The target is an Asp23/Gls24 family envelope stress response protein from an unclassified Ruminococcus.

Target sequence: MNKIDNNTESCLYMSDEVITKTVSRAACSVSGVAAIAKAPADPIKLLAGKTNCGKIKIKLNGDVLFVSIAIVLKEGASAVETAERVQSTIKSAVQNTLGMAVARVDVKIVDIEV

Starting nanobody, numbered sequentially along the chain: DVQLVESGGGLVQPGGSLRLSCAASGDIGIMLSMGWYRQAPGKQRELVATIFSSGTPAYADSVKGRFTISRDNAKNTVYLQMNSLRPEDTAVYYCNALIQLRPRIEFPYWGQGTLVTVSS

Structure prediction before any mutation:
Amino acid sequence: MNKIDNNTESCLYMSDEVITKTVSRAACSVSGVAAIAKAPADPIKLLAGKTNCGKIKIKLNGDVLFVSIAIVLKEGASAVETAERVQSTIKSAVQNTLGMAVARVDVKIVDIEV
Amino acid sequence: DVQLVESGGGLVQPGGSLRLSCAASGDIGIMLSMGWYRQAPGKQRELVATIFSSGTPAYADSVKGRFTISRDNAKNTVYLQMNSLRPEDTAVYYCNALIQLRPRIEFPYWGQGTLVTVSS
Repeated sequence: MNKIDNNTESCLYMSDEVITKTVSRAACSVSGVAAIAKAPADPIKLLAGKTNCGKIKIKLNGDVLFVSIAIVLKEGASAVETAERVQSTIKSAVQNTLGMAVARVDVKIVDIEV
Repeated sequence: DVQLVESGGGLVQPGGSLRLSCAASGDIGIMLSMGWYRQAPGKQRELVATIFSSGTPAYADSVKGRFTISRDNAKNTVYLQMNSLRPEDTAVYYCNALIQLRPRIEFPYWGQGTLVTVSS
């Protein structure tokens, strides 16, 4: 019996860990990235005092992924250039490693490491 | 670049009120939200309240019902009305603005902070 999905709980769980690892490794490979943020970038989640696994968010809609990632920049790195390289590196890594299309990558810079 | 200038901090008795202001200037671009963080000595910085570009506010549980955030768009200024202040509200309060630098790229700007002391 397939429970494809009249409800949100069956959205996509089987590959979340693999996709998240691929995204994380790709982001950390970019020069200028100091770390993936440990707290969610979303102000509402921060206000609730909950640090769930919101630092990398992945949504599959049809056959296409939407990725959101929060990063800490290295001191002296260009915010725009680093973020754009994170976007392209994640798209390439997910496509090349997992064969999945990525519609967009949202990059949220939360801090600069000094 | 965006500059944030805070004002309104000071010493107040428990149960008292203060109103913080933060004026944004410079190349503001697309501002996604403005808000307030605070950091008490020896503690991590925590988000207190934020107001989104839509005008929708959000608050930490510890301040709901006591603090009100508002914005004057004409002045690019955000306010934090702090009522029923308690000694545990003592902290340096930092203004924060979240700016969209490019589509899908967000970056935070910070003020230098204003001290709020709640003490008899």

Every structure and effect on binding here is a computed prediction, and nothing has been measured.

## Candidate 1

We begin with F52G and F107L. Modelled in complex with the target, this variant is seemingly a much weaker binder than the starting design, our running best. The binder's F52, in CDR2, originally rests against target P43 and I44, while its F107, in CDR3, lies against target A79, I109 and I112. The variant cannot be placed reliably, so we have no new contacts to inspect. Shrinking both side chains plausibly costs hydrophobic contact, but we cannot divide the blame.

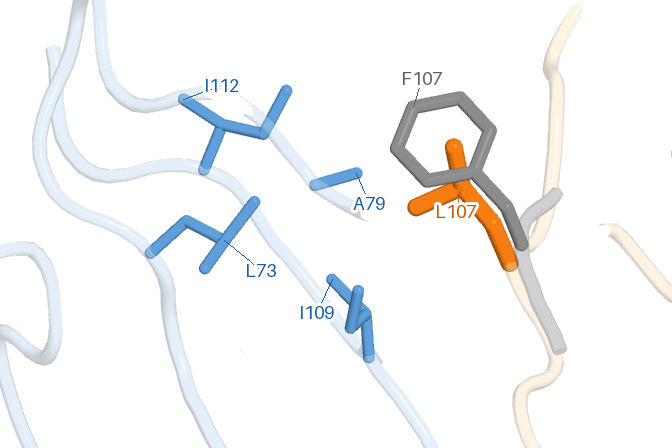
F107L near target A79, I109 and I112, with the old side chain in gray, the new one in orange and target residues in blue. These views use one predicted model apiece and draw its polar contacts as dashes; a bond that most other predictions lack is treated as absent in the text.

## Candidate 2

R104I with I105V leaves the nanobody a far weaker binder in the prediction. Both mutations are in CDR3. The binder's R104 sits near the target's own R104, a like charge, but forms a salt bridge with target D106 and a backbone hydrogen bond with target V107. Binder I105 leans on A83 and Q87 in a target helix. Again there is no dependable placement. Isoleucine cannot make the salt bridge and valine has less reach toward the helix, so either could contribute.

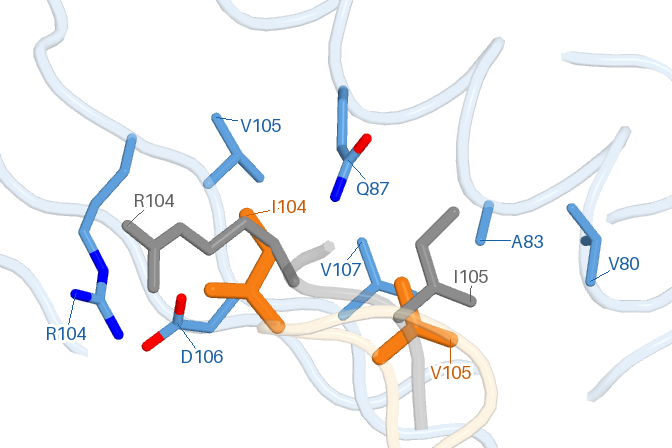
R104I and I105V beside target A83, Q87, R104, D106 and V107.

## Candidate 3

From what the model says, combining Y59F, E106D and F107V likely diminishes binding sharply. In the running best, Y59 of CDR2 only grazes target L47. The binder's E106 matters differently: its backbone hydrogen-bonds to target V107 and I109, as neighbouring strands do in a sheet, and it also contacts target K108. The variant finds no settled position. Valine may be too short to replace the ring at binder position 107, though the other mutations remain suspects.

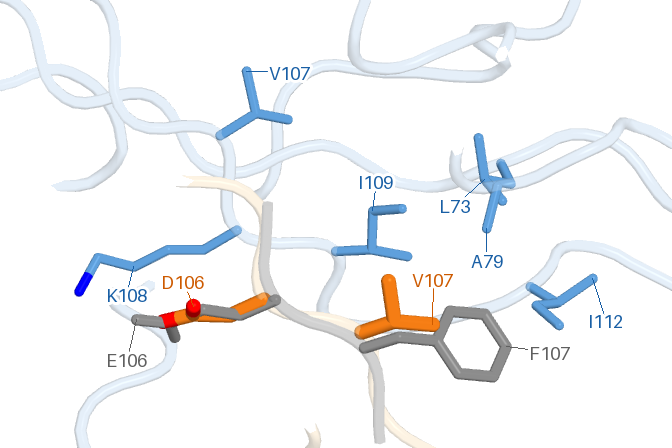
E106D and F107V with target A79, V107, K108, I109 and I112.

## Candidate 4

The predicted effect of I105Y and F107V, judged against the running best, is a large reduction in binding. A bulky ring replaces the isoleucine facing target A83 and Q87, and a small side chain replaces the ring facing target A79, I109 and I112. The resulting complex is too uncertain to read. We might suspect crowding at one site and a gap at the other, but F107V has yet to be tested alone.

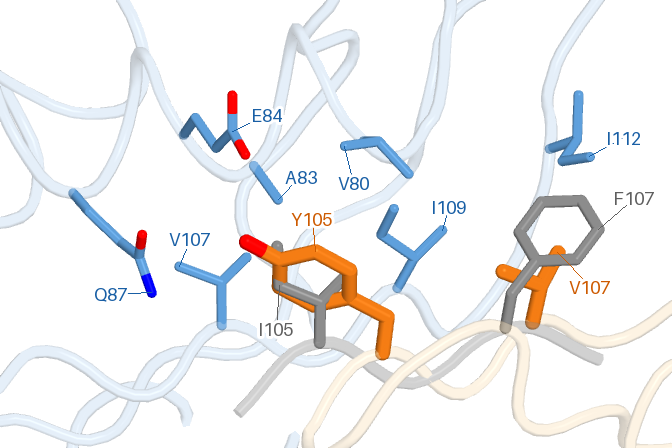
I105Y and F107V among target A83, Q87, I109 and I112.

## Candidate 5

Next come Y59V, R102V and R104K, and the modelled variant appears to be a much weaker binder. Beforehand, binder Y59 brushes target L47, R102 in CDR3 lies against target V80, and binder R104 pairs with target D106. Afterwards, no trustworthy arrangement emerges. Lysine preserves the positive charge at 104, so keeping that charge is evidently not enough to rescue this combination.

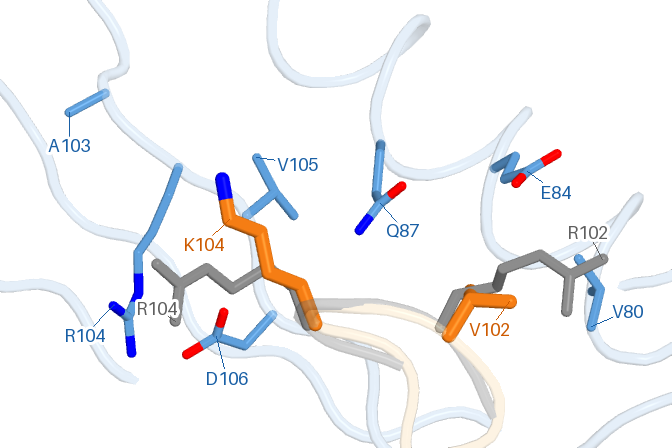
R104K and R102V near target V80, R104 and D106.

## Candidate 6

F52L, A58Y and R104H together leave us with a binder predicted to be about equally good, so the running best stands. In CDR2, L52 keeps contact with target I44 but loses P43, which binder T50 now meets. Binder Y58 settles against target L47, which alanine hardly reached. In CDR3, histidine trades the salt bridge to target D106 for a hydrogen bond and keeps the backbone bond to target V107. Being mostly uncharged, it also avoids the repulsion from target R104. The salt bridge seems dispensable in this setting.

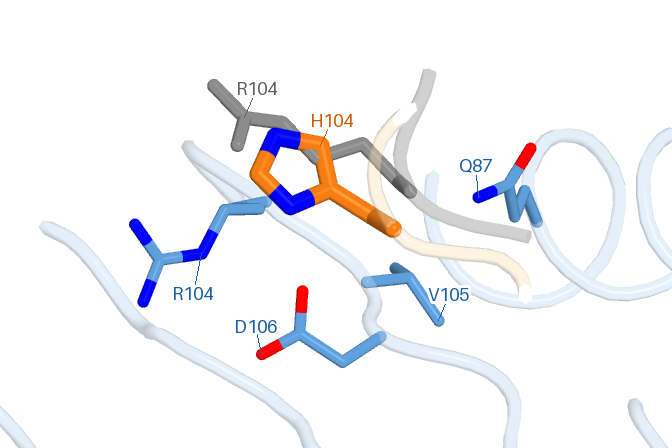
R104H beside target R104, V105 and D106.

## Candidate 7

According to the model, L32I, P57I and F107Y likely have little net effect on binding, and we carry none forward. Binder positions 32 in CDR1 and 57 in CDR2 make no consistent contact before or after. Y107 meets target A79, I109 and I112 just as phenylalanine does, suggesting that this site tolerates the extra hydroxyl. The binder's framework L47 loses contact with target L46, at no apparent overall cost.

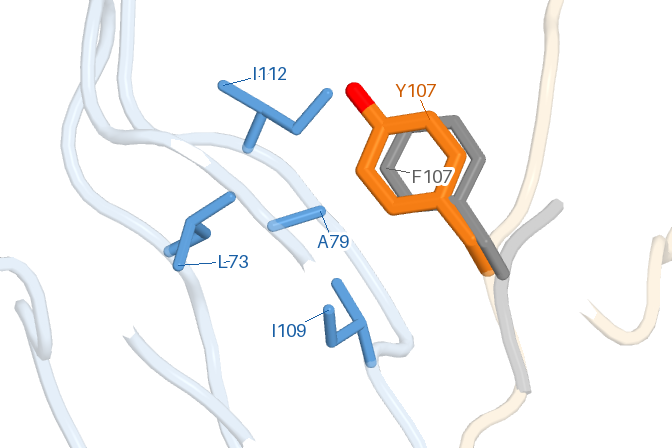
F107Y with target L73, A79, I109 and I112.

## Candidate 8

For L98I and P108Y, both in CDR3, the computed effect on binding is a large improvement. This becomes the running best. Binder I98 reaches target P43, where leucine had no lasting contact. Binder P108 lay against target I109 and V110; tyrosine instead contacts P40, K108 and V110, and forms a backbone hydrogen bond with I109.

Notice that proline has no backbone NH to donate, so replacing it plausibly lets the strand pairing extend. Elsewhere, the binder's framework Y37 gains a hydrogen bond to the backbone of target A41, and binder T50 and A58 meet target P43 and L47, respectively. Binder E106 loses its contact with target K108. For now, the two mutations share the credit.

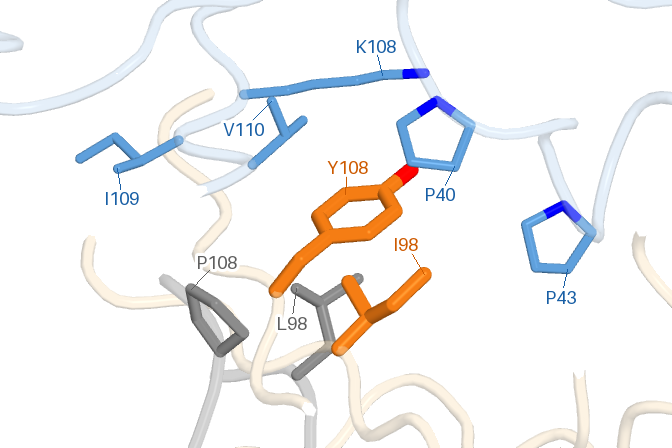
P108Y and L98I with target P40, P43, K108, I109 and V110.

## Candidate 9

With P57I, F107Y and Y108P, the modelled nanobody is seemingly a far weaker binder than the new running best. Binder I57 loses proline's faint touch on target L47, and Y107 keeps phenylalanine's contacts. Proline at 108 gives up target P40 and the backbone bond to target I109. The binder also loses Y37's hydrogen bond and I98's contact with target P43. Since P57I and F107Y were tolerated in candidate 7, the returning proline is the likeliest cause.

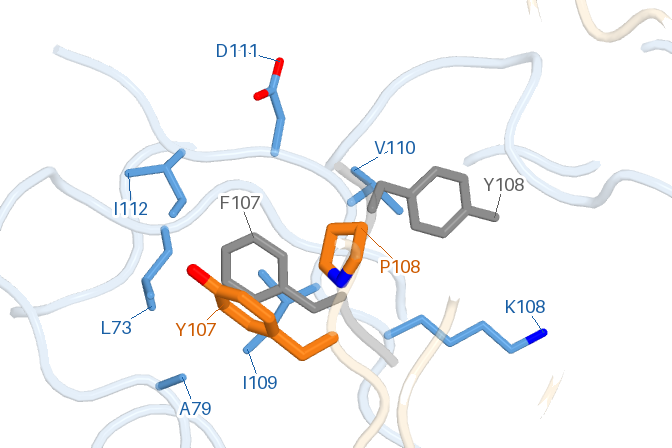
F107Y and Y108P near target A79, I109, V110 and I112.

## Candidate 10

Y59F, L101E and E106D leave the binder weaker, as predicted against the running best. Binder position 59 skims target L46 with either ring, and D106 in the binder retains the backbone bonds to target V107 and I109. The visible change is at 101 in CDR3, where leucine rests on target V80 and glutamate scarcely reaches it. A charged side chain is a poor partner for valine, which may explain the decline, although L101E is not isolated.

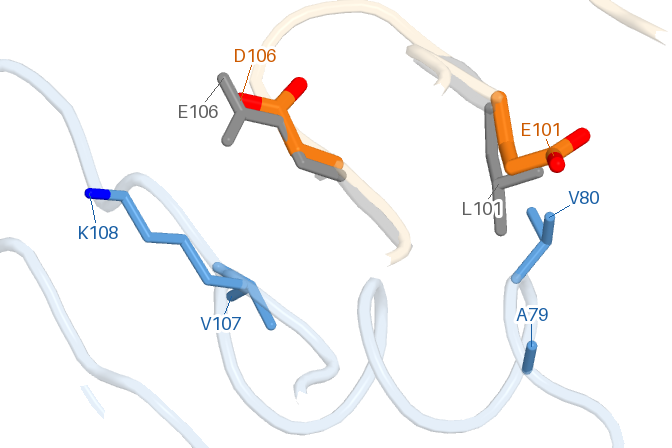
E106D and L101E beside target V80, V107 and K108.

## Candidate 11

From what the model says, M31L, R104H and F107M likely enhance binding, and all three enter the running best. Position 31 in CDR1 has no steady contact either way. In the preceding best, binder R104 faces target R104 without a salt bridge to compensate. Histidine relieves that repulsion and hydrogen-bonds to target D106, keeping the backbone bond to target V107. Binder M107 holds on to target I109 and I112 while losing A79. Histidine offers the clearest explanation, but it was part of a neutral set in candidate 6, so its own share is uncertain.

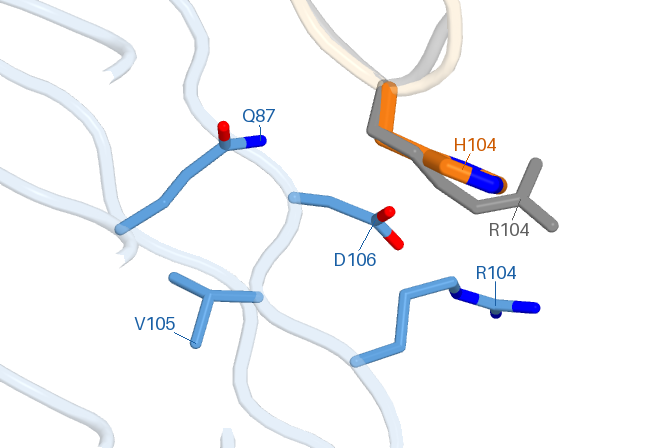
R104H with target Q87, R104 and D106.

## Candidate 12

Judged against the running best, the expected effect of S33V, F52V and M107V is a reduction in binding. V33 in CDR1 makes fuller contact with target P43 than serine does. However, binder F52 covers target P43, I44 and L47, whereas valine merely brushes L47. The binder's V107 keeps target I109 but falls short of I112, and the binder's L47 loses target P43. The lost hydrophobic contact seems to outweigh the gain.

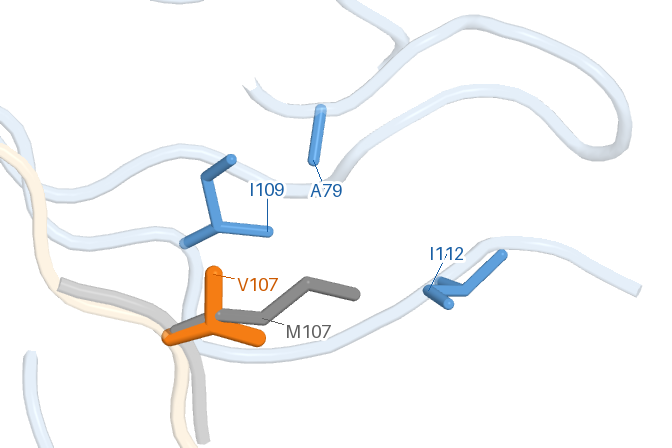
M107V near target A79, I109 and I112.

## Candidate 13

Now take S33I, P103Y and I105M, a variant that in the modelled complex looks like a much weaker binder. Binder I33 closes in on target P43, and position 103 in CDR3 still only grazes target Q87. Binder M105 adds target V80 and E84 to A83 and Q87. Binder R102 even gains a salt bridge with target E84, and Y108 meets target I109. These added contacts do not explain the outcome. Replacing a proline and a branched side chain may loosen the loop, but that is conjecture.

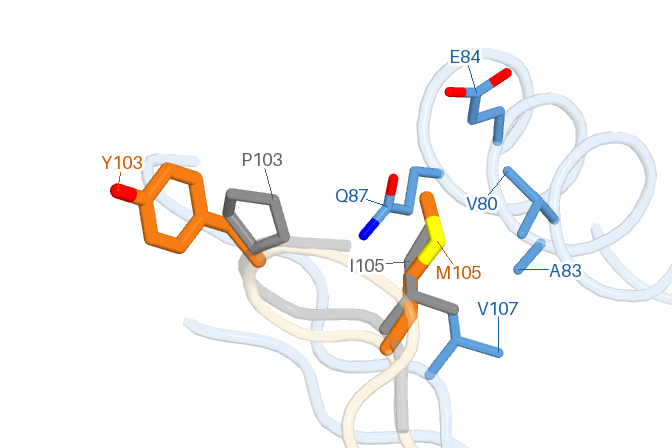
I105M and P103Y alongside target V80, A83, E84 and Q87.

## Candidate 14

M107F with Y108P leaves us with a predicted weaker binder. Phenylalanine regains target A79, yet proline again forfeits target P40 and the backbone bond to target I109. Binder Y37 also loses its contact with target P40 and its hydrogen bond to A41. This echoes candidate 9 and strengthens the inference that proline at 108 disturbs both CDR3 and the nearby framework contacts.

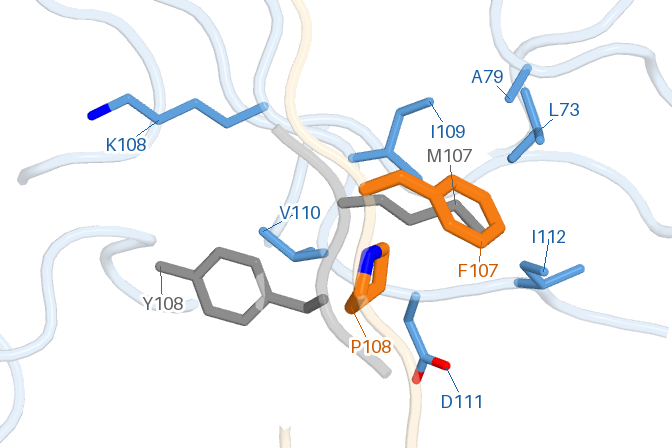
Y108P and M107F with target A79, I109, V110 and I112.

## Candidate 15

The model suggests that I30N, F52L and A58I likely strengthen binding, making this the running best. Position 30 in CDR1 has no regular contact before or after. Binder L52 only lightly touches target P43, I44 and L47, where phenylalanine sat firmly. Meanwhile, position 58 shifts from target L46 and L47 to P43 and L47, and the binder's L47 loses target A41 and P43. The larger isoleucine may take over some of this hydrophobic surface, but the contacts alone do not clearly account for the gain.

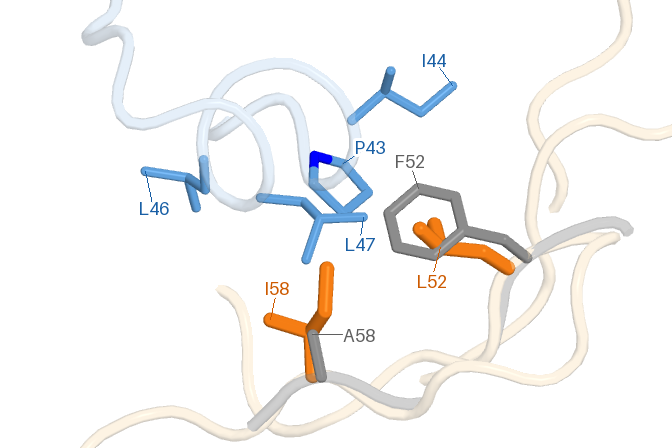
F52L and A58I against target P43, I44, L46 and L47.

## Candidate 16

The predicted effect of I58A, H104R and Y108D on binding is a reduction, so the running best stays. Binder A58 keeps target L47 but loses P43. Arginine at 104 brings back the repulsion from target R104 and drops the hydrogen bond to target D106. Binder D108 retains the backbone bond to target I109 and contact with V110, and gains a salt bridge with target K108, but loses P40. The new charge pair apparently cannot make up for the combined losses.

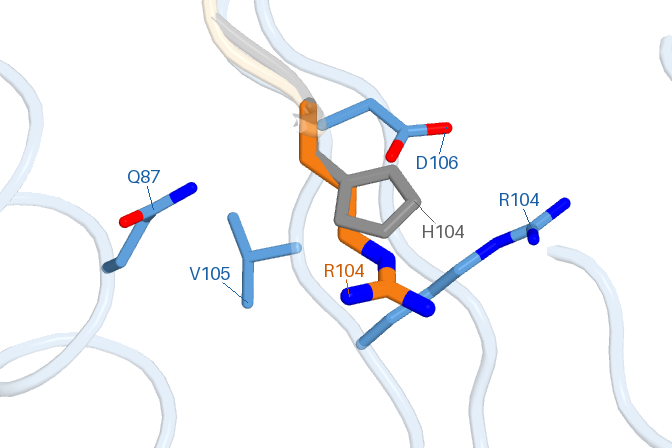
H104R beside target R104, V105 and D106.

## What the target wants

The overall best is candidate 15, predicted with a confident interface and to bind far better than the start. It carries I30N, M31L, F52L, A58I, L98I, R104H, F107M and P108Y.

Its sequence is: DVQLVESGGGLVQPGGSLRLSCAASGDIGNLLSMGWYRQAPGKQRELVATILSSGTPIYADSVKGRFTISRDNAKNTVYLQMNSLRPEDTAVYYCNAIIQLRPHIEMYYWGQGTLVTVSS

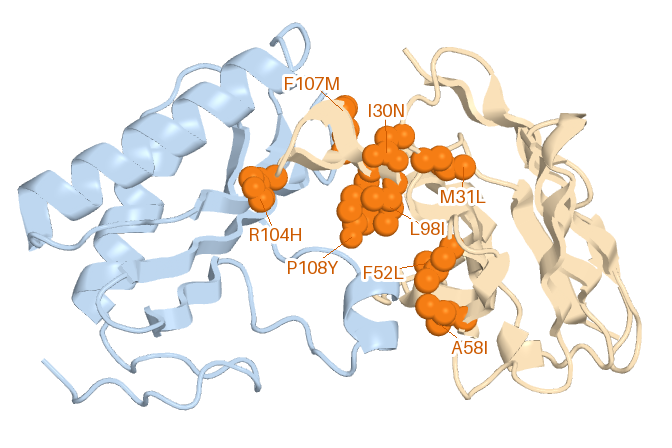
The final complex, with the target in pale blue, the binder in pale orange and side chains that differ from the start as orange spheres.

The predictions favor a CDR3 that pairs with the target's strand, through backbone hydrogen bonds from binder positions 104, 106 and 108 to target V107 and I109. At 108 they favor tyrosine, which offers a backbone NH and a ring that reaches target P40. At 104 they lean toward histidine, which can bond to target D106 without setting a full positive charge against target R104.

Around that strand, they favor hydrophobic side chains with enough reach: methionine or an aromatic ring at binder 107 for target I109 and I112, isoleucine at 105 for target A83 and Q87, and leucine at 101, with R102 beside it, for target V80. The target's P43 and L47 patch is covered by binder I58, helped at P43 by T50 and I98. Framework Y37 and W110 both meet target P40 and hydrogen-bond to the target's backbone.

Because every candidate combines mutations, these preferences remain inferences. The predictions argue most clearly against proline at binder 108, and also against valine at 107, very small residues at 52 and glutamate at 101. They give no reason to trust an extra contact or salt bridge by itself.